# Shaping a Minibinder Against HypA

The target was the hydrogenase maturation factor HypA from Nitrospirota: MHEVSIAQGLLDIAIEHCKKGGYQRIESISVKIGKASGVVPDSLLFAFETLKIGTIAEKASLTINEIKVSGYCKNCECRFSVEEAYVLECQKCGSTQLVIETGRELNIDEMEVF

The starting design was a minibinder of 67 residues: QRYAELIRRAIAAFRERIDPDGEPWPDASAREEDGVVVVEVVIVRIPRDGDRARLRFDYATFRFPLQ

Structure prediction before any mutation:
Amino acid sequence: MHEVSIAQGLLDIAIEHCKKGGYQRIESISVKIGKASGVVPDSLLFAFETLKIGTIAEKASLTINEIKVSGYCKNCECRFSVEEAYVLECQKCGSTQLVIETGRELNIDEMEVF
Amino acid sequence: QRYAELIRRAIAAFRERIDPDGEPWPDASAREEDGVVVVEVVIVRIPRDGDRARLRFDYATFRFPLQ
Repeated sequence: MHEVSIAQGLLDIAIEHCKKGGYQRIESISVKIGKASGVVPDSLLFAFETLKIGTIAEKASLTINEIKVSGYCKNCECRFSVEEAYVLECQKCGSTQLVIETGRELNIDEMEVF
Repeated sequence: QRYAELIRRAIAAFRERIDPDGEPWPDASAREEDGVVVVEVVIVRIPRDGDRARLRFDYATFRFPLQ
């Protein structure tokens, strides 16, 4: 359900912009999926392959780019980038006042259309 | 909309930063968070000519103090 709903949303956005541009078919879609998004890439791909059937994206390929969690600490302004799906506190000062700048993406990066 | 001017400023600043080709399609939304207005902007670059295109989606976040 979760990845299916996300895949449907991404597909709808792709179709919308393809049509707005005056194009007829989608050849490829590249998406950014943050590691903190809670989305499993293989599950998203499986959902996309099912949902695209019967649409102008039926023959489109999907490329998933996983994005690391990064940001900065509001207290000391140090920046971080981690491999984990989350960050709980600043490693320099221990503050929990963090700004997450990347790692929560669920969006289209680019697409090829004709 | 309450934040319309901040949205216009954020879109203008982002367009200047990326200097997009073609006829870009901007969109944005704003929310309040921790005493600031957070404006999230997307710009879609759509080439002007050809029977094929590579649409590019660029994203940025801008923060403005409430005062």

The site on HypA centered on a strand running from Asn107 to Phe114, in which acidic Asp109, Glu110 and Glu112 lay among hydrophobic Ile108, Met111 and Val113. The target also contributed His17, Lys20 and Gly21 from a helix, Tyr23 from a loop and Glu27 from another strand. The binder's third strand paired with the site through backbone hydrogen bonds, joining its Ala53, Leu55 and Phe57 to target Val113, Met111 and Asp109, respectively.

All structures and effects described here came from computational prediction, and nothing was measured in a laboratory. Each variant was made from, and compared with, the current lead, which at first was the starting design.

## The paired strand

The first variant combined R56K, F57M and R63M. In the binder, Arg56 had only grazed target Asp109 and Glu110, Phe57 had rested against target His17, Ile108, Asp109 and Met111, and Arg63 had made no lasting contact. Predicted affinity decreased. Lys56 gained a salt bridge to target Asp109, but Met57 lost the packing against Asp109 and Met111, and binder Leu55 lost its contact with target His17. A flexible methionine may have filled this surface less well than an aromatic ring, although its effect was not isolated.

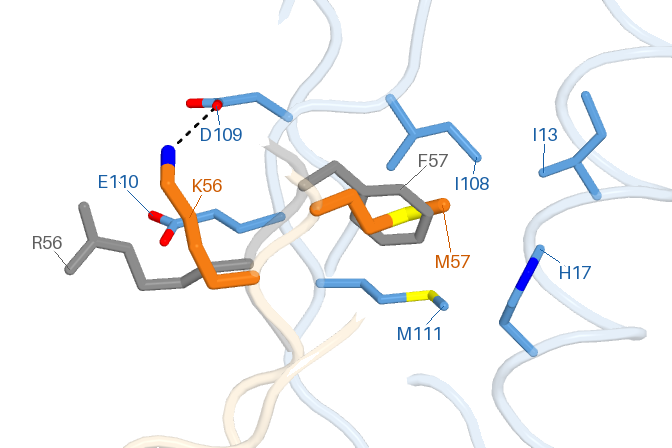
F57M and R56K, with old side chains in gray, new ones in orange, and target residues including His17, Asp109 and Met111 in blue. Each close-up shows one of several predicted models, with close polar atoms joined by dashes; the text counts only contacts that most of the models share.

D34E and R54N came next. Binder Asp34 lay in a loop without a stable target contact, whereas Arg54 formed salt bridges with target Glu110 and Glu112. The pair was predicted to be harmful, and the binder could no longer be placed with confidence. Asparagine is neutral and short, so it may have failed to reach the glutamates.

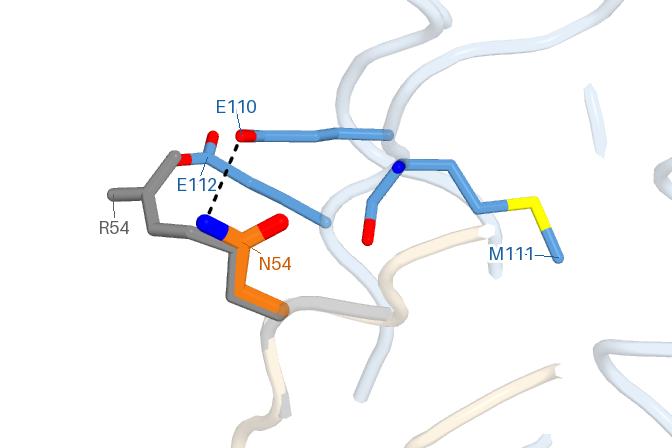
R54N beside target Glu110, Met111 and Glu112.

R54K and R56P replaced the same bridging arginine along with binder Arg56, which lightly brushed target Asp109 and Glu110. The modelled interface deteriorated, leaving no reliable binding geometry. Lysine preserved the charge at position 54, though not arginine's broad hydrogen-bonding group. Proline restricts the backbone and may have distorted the paired strand, but either mutation could have contributed.

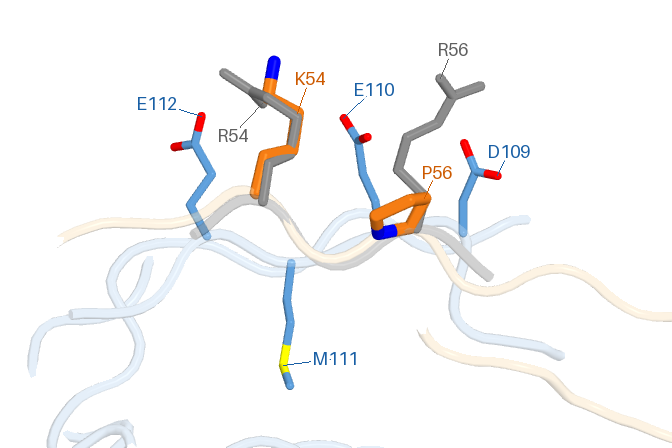
R54K and R56P opposite target residues Asp109 through Glu112.

Another variant joined R54M to Y59A. Binder Arg54 engaged the two target glutamates, while Tyr59 lay against target Asn107 and Ile108 and hydrogen-bonded to the latter's backbone. The predicted effect was negative, and the binder's position was again uncertain. Removing both a charge and an aromatic ring probably left the strand with too little support.

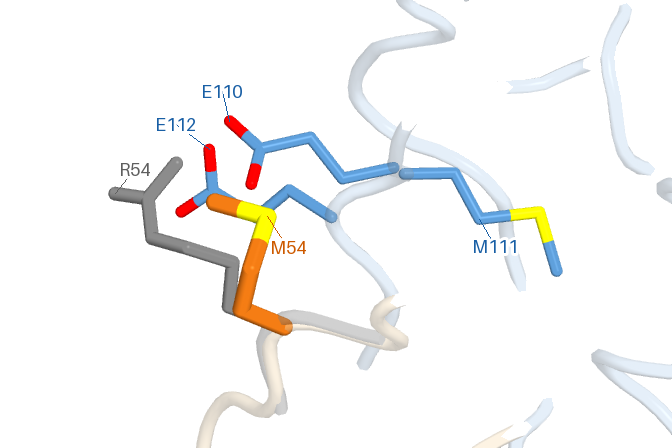
R54M near target Glu110, Met111 and Glu112.

W25Q and L55P changed binder Trp25, which leaned on target Lys20 from the first strand, and Leu55, which contacted target His17 and Met111. They were predicted to impair binding severely, and no trustworthy arrangement emerged. Proline lacks an amide hydrogen, so it probably disrupted the backbone pairing with target Met111. Loss of the tryptophan ring may have added to the damage.

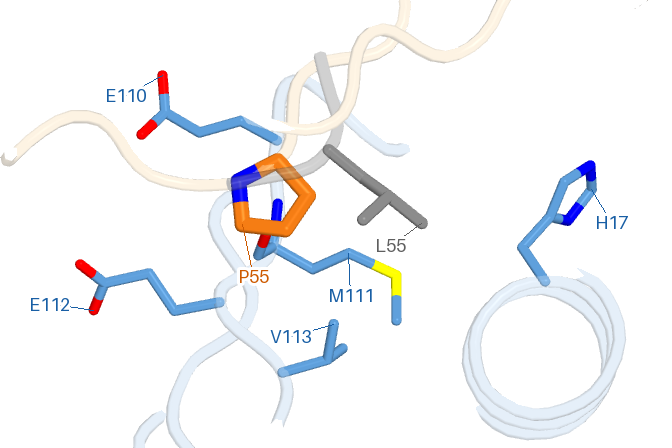
L55P near target His17, Met111 and Val113, with the variant laid onto the earlier design's pose.

## Around target Tyr23 and His17

P47A altered a proline in the binder's second strand that had no persistent contact with HypA. Predicted affinity increased, and this variant became the current lead. Ala47 made no stable contact either, but neighboring Arg48 gained a hydrogen bond to target Tyr23, while binder Arg54 lost some packing against target Glu110. Removing the proline plausibly let the strand present Arg48 more favorably.

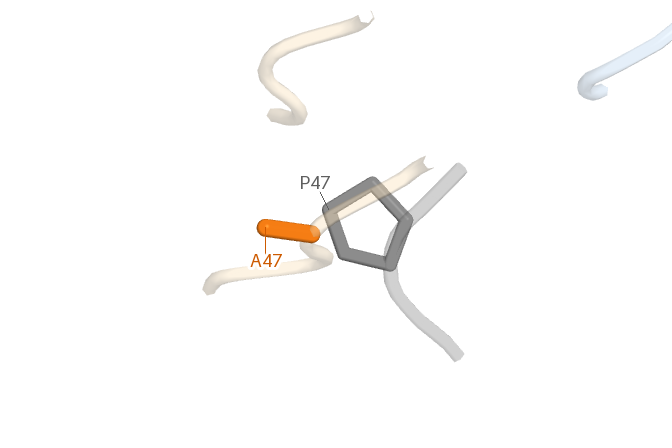
P47A, with no target residue close enough to be drawn.

D51L replaced a binder loop aspartate that only skimmed target Tyr23, Val113 and Phe114. It was predicted to be harmless but offered no gain and was not kept. Leu51 remained just as peripheral, and binder Trp25 lost a contact with target Gly21. The position seemed too loosely engaged to benefit from a hydrophobic side chain.

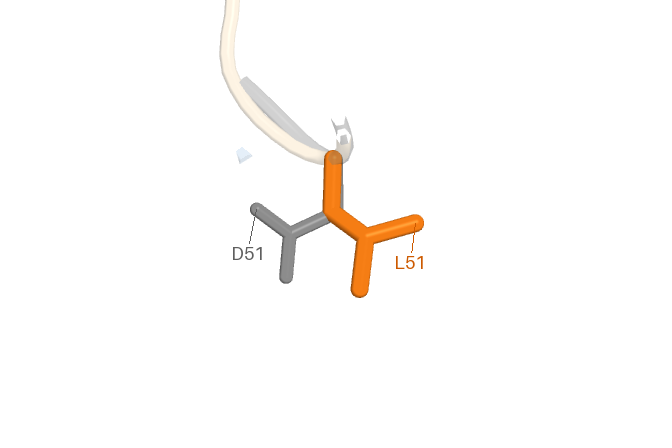
D51L, with no target residue near enough to be shown.

D51S changed that peripheral aspartate again, together with F57D at the ring seated against target His17, Ile108, Asp109 and Met111. The modelled interface deteriorated sharply. Asp57 kept the backbone pairing and hydrogen-bonded to target His17, but lost contact with Met111, and binder Tyr59 lost its hydrogen bond to target Ile108. The likeliest cause was a small, charged group replacing a ring on a largely hydrophobic patch.

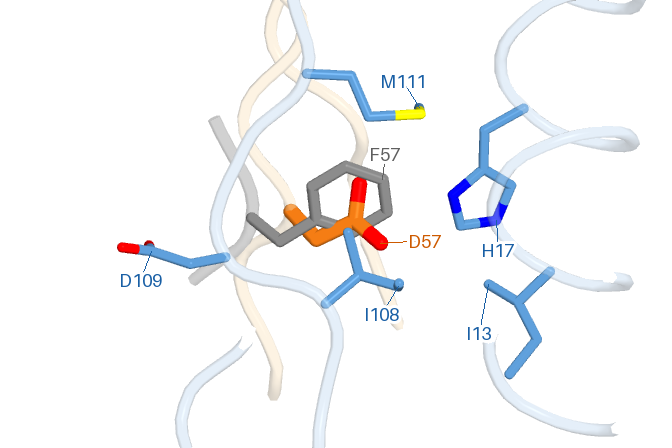
F57D among target Ile13, His17, Ile108, Asp109 and Met111.

R48E reversed the charge of binder Arg48, which lay against target Tyr23 and hydrogen-bonded to both that residue and the Gly21 backbone. This single mutation was predicted to be harmful. Glu48 retained the tyrosine contacts but not the bond to Gly21. A backbone carbonyl needs a hydrogen-bond donor, which probably explains why a carboxylate could not stand in for arginine.

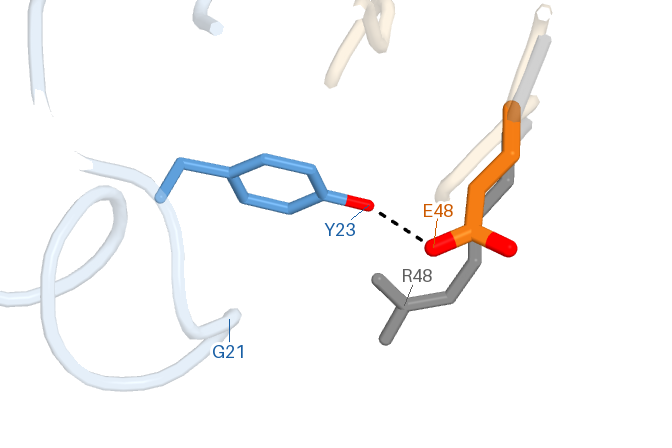
R48E beside target Gly21 and Tyr23.

D51M was then paired with A53S. Binder Asp51 was marginal to the interface, while Ala53 sat against target Tyr23 and paired with Val113. Predicted affinity fell. Met51 stayed marginal, Ser53 kept the alanine's contacts and added a hydrogen bond to target Tyr23, and binder Trp25 lost contact with target Gly21. These contacts did not clearly explain the result, although the new bond may not have repaid the cost of removing water from a hydroxyl.

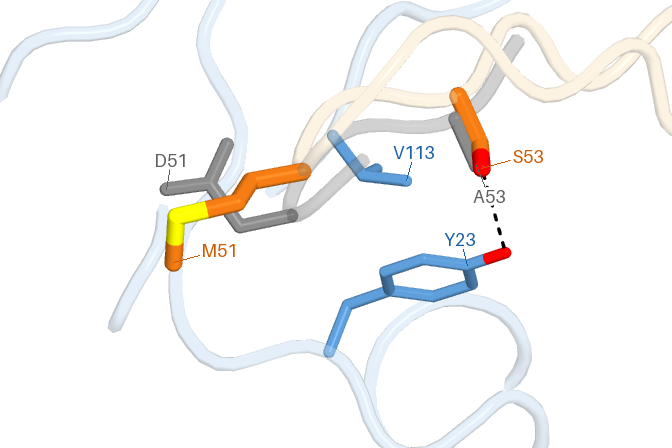
A53S and D51M with target Tyr23 and Val113.

## The glutamate pair and the surrounding sheet

I7R, I18L and R54H were introduced together. Ile7 and Ile18, in the binder's helix, had no regular target contacts, while Arg54 bridged target Glu110 and Glu112. The modelled interface improved, and all three mutations entered the current lead. His54 lay against both glutamates and hydrogen-bonded to them, apparently preserving a polar link. This variant alone could not show which mutation mattered.

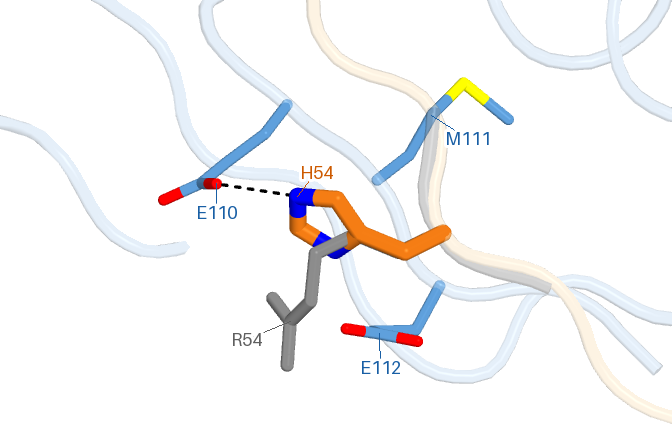
R54H facing target Glu110, Met111 and Glu112.

H54R reverted only the histidine that bonded to those glutamates. Predicted affinity was essentially unchanged, so the current lead kept His54. Arginine restored both salt bridges, and the two residues appeared about equally suitable. The preceding gain therefore probably came from I7R, I18L or both, by a route that the contacts did not reveal.

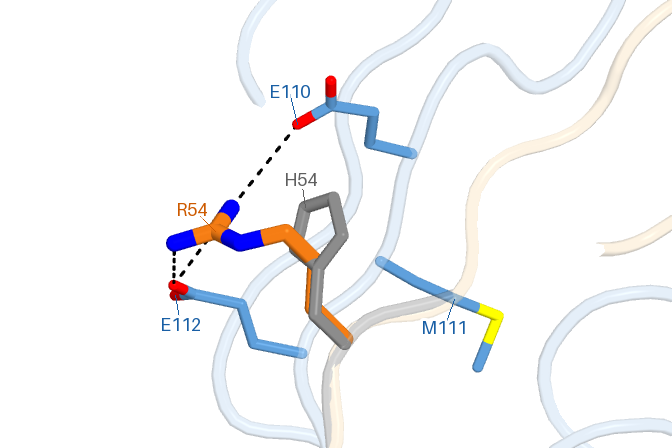
H54R facing target Glu110, Met111 and Glu112.

The next variant carried I46S and F57M. Binder Ile46 made only glancing contact with target Gly21 and Tyr23, while Phe57 covered the patch around target Ile108 and Met111. The predicted effect was negative. Met57 reached target His17, Ile108 and Met111 but no longer lay against Asp109, although the backbone bond remained. Binder Trp25 lost contact with target His17, and binder Arg48 lost its bond to target Gly21. Both variants containing Met57 had now fared worse, suggesting a preference for the ring, though neither tested it alone.

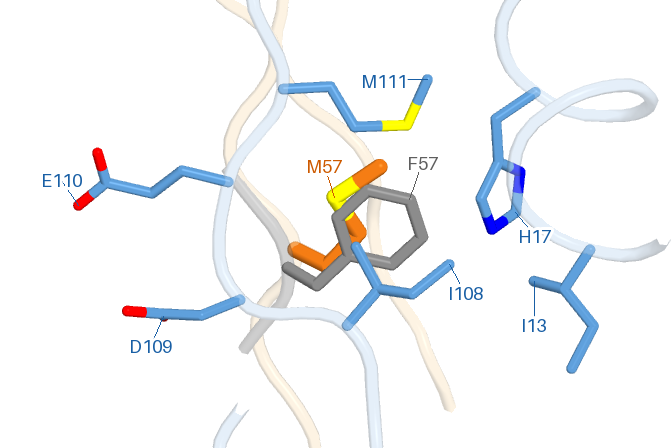
F57M with nearby target residues, including His17, Ile108 and Met111.

V44N and R48H changed the binder's second strand, where Val44 touched target His17 and Arg48 hydrogen-bonded to target Gly21 and Tyr23. Predicted affinity decreased greatly. Asn44 still touched His17, and His48 still bonded to Tyr23, but the Gly21 bond was gone. Histidine may have been too short to reach that backbone, and a polar residue at position 44 may have carried a further cost.

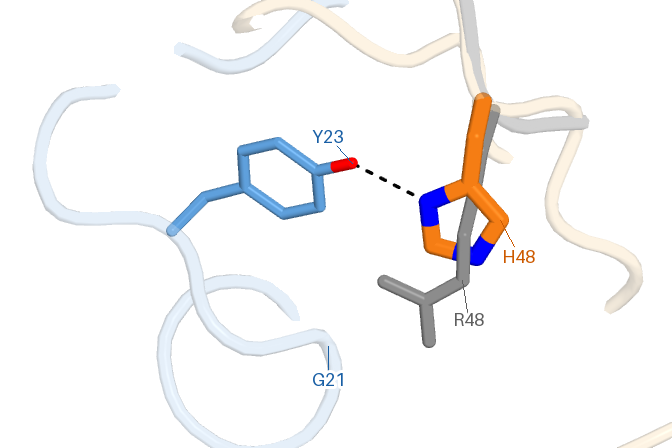
R48H beside target Gly21 and Tyr23.

V36S accompanied H54R in the following variant. Binder Val36 had no sustained target contact, and His54 bonded to target Glu110 and Glu112. The combination was predicted to be neutral and was not retained. Ser36 stayed out of the interface, Arg54 formed its salt bridges, and binder Arg48 gained packing against target Tyr23. Position 36 thus appeared to tolerate a small polar residue.

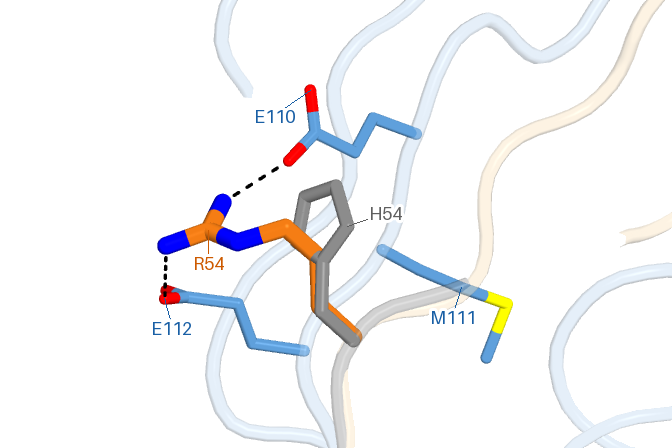
H54R alongside target Glu110, Met111 and Glu112.

P24V was also combined with H54R. Binder Pro24, in the first strand, made no consistent target contact, while His54 engaged the glutamate pair. These mutations were predicted to improve binding, and both passed into the current lead. Val24 made no stable contact, Arg54 regained its salt bridges, and binder Val44 lost contact with target His17. Because H54R alone had been neutral, P24V was the likely source of the gain. Valine suits strands better than proline does and may have steadied the backbone next to binder Trp25.

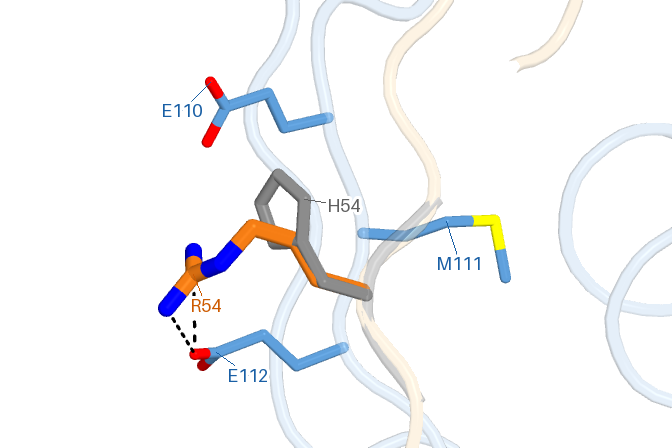
H54R next to target Glu110, Met111 and Glu112.

## The flanks and center of the site

R48A, L55K and Y59F spanned the interface. Binder Arg48 bonded to target Gly21 and Tyr23, Leu55 rested against target His17 and Met111, and Tyr59 touched target Asn107 and bonded to the Ile108 backbone. The predicted effect was strongly negative. The binder's strand slipped by two residues, so that Lys55 took over the contacts of Ala53, and Phe59 those of Phe57. Ala48 made no lasting contact, and binder Trp25 lost its hold on the target helix. The shift may have avoided burying lysine against target Met111, although the mutations could not be separated.

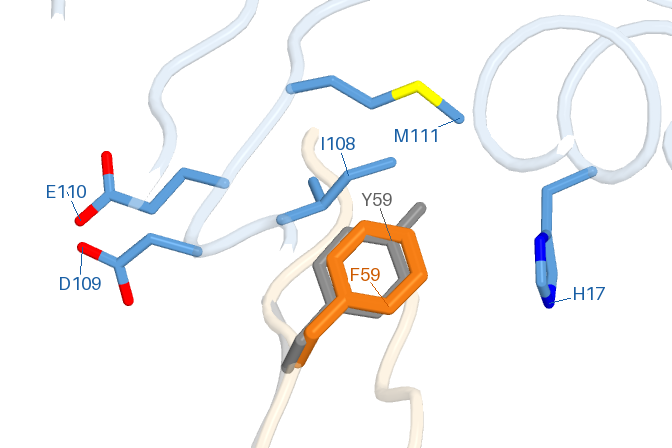
Y59F near target His17, Ile108 and Met111, with the old binder laid onto the new pose.

R48S and Y59W replaced the binder arginine bonded to target Gly21 and Tyr23 and the tyrosine beside target Asn107 and Ile108. The pair was predicted to impair binding. Trp59 preserved the tyrosine's contacts, whereas Ser48 scarcely reached Tyr23 and made neither hydrogen bond. Loss of the arginine was the simpler explanation, consistent with every other substitution at position 48.

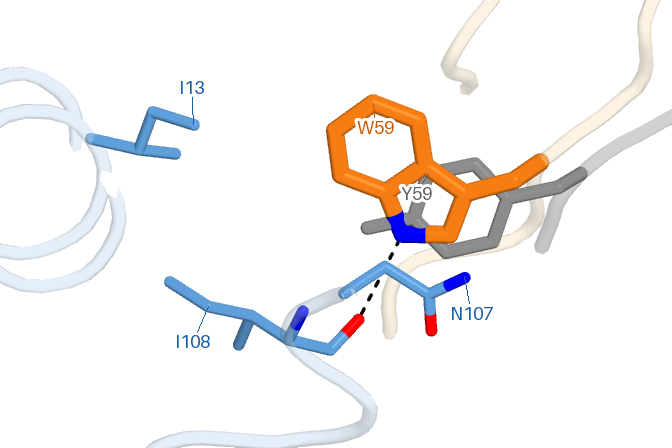
Y59W near target Ile13, Asn107 and Ile108.

## The interface as a whole

The best design carried I7R, I18L, P24V and P47A, with arginine restored at position 54: QRYAELRRRAIAAFRERLDPDGEVWPDASAREEDGVVVVEVVIVRIARDGDRARLRFDYATFRFPLQ

Its modelled interface was confidently predicted and far better than that of the starting design. None of the four changed residues made a stable contact with HypA, which suggests that they acted through the binder's own structure.

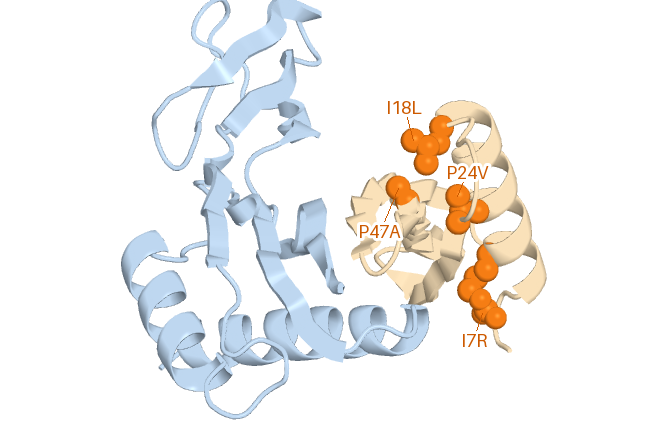
The final complex, with the target in pale blue, the binder in pale orange, and side chains that differ from the start as orange spheres.

The predictions favored a binder strand paired with HypA through positions 53, 55 and 57. Its preferred side chains were a small alanine at 53 against target Tyr23, a hydrophobic leucine at 55 against target His17 and Met111, and an aromatic phenylalanine at 57 over target Ile108 and Met111. The target's acidic residues were met by binder Arg52 at Glu27, Arg56 at Glu110, and either arginine or histidine at position 54 for Glu110 and Glu112.

Around that strand, the predictions favored a long hydrogen-bond donor, binder Arg48, reaching target Gly21 and Tyr23. The best design also kept Trp25 against the target helix and Tyr59 bonded to the backbone of target Ile108. Judging partly from combined mutations, the features to avoid were proline in the binder's strands, charge at positions 55 or 57, polar replacements at 44 or 53, and side chains at 48 or 54 unable to maintain their polar contacts.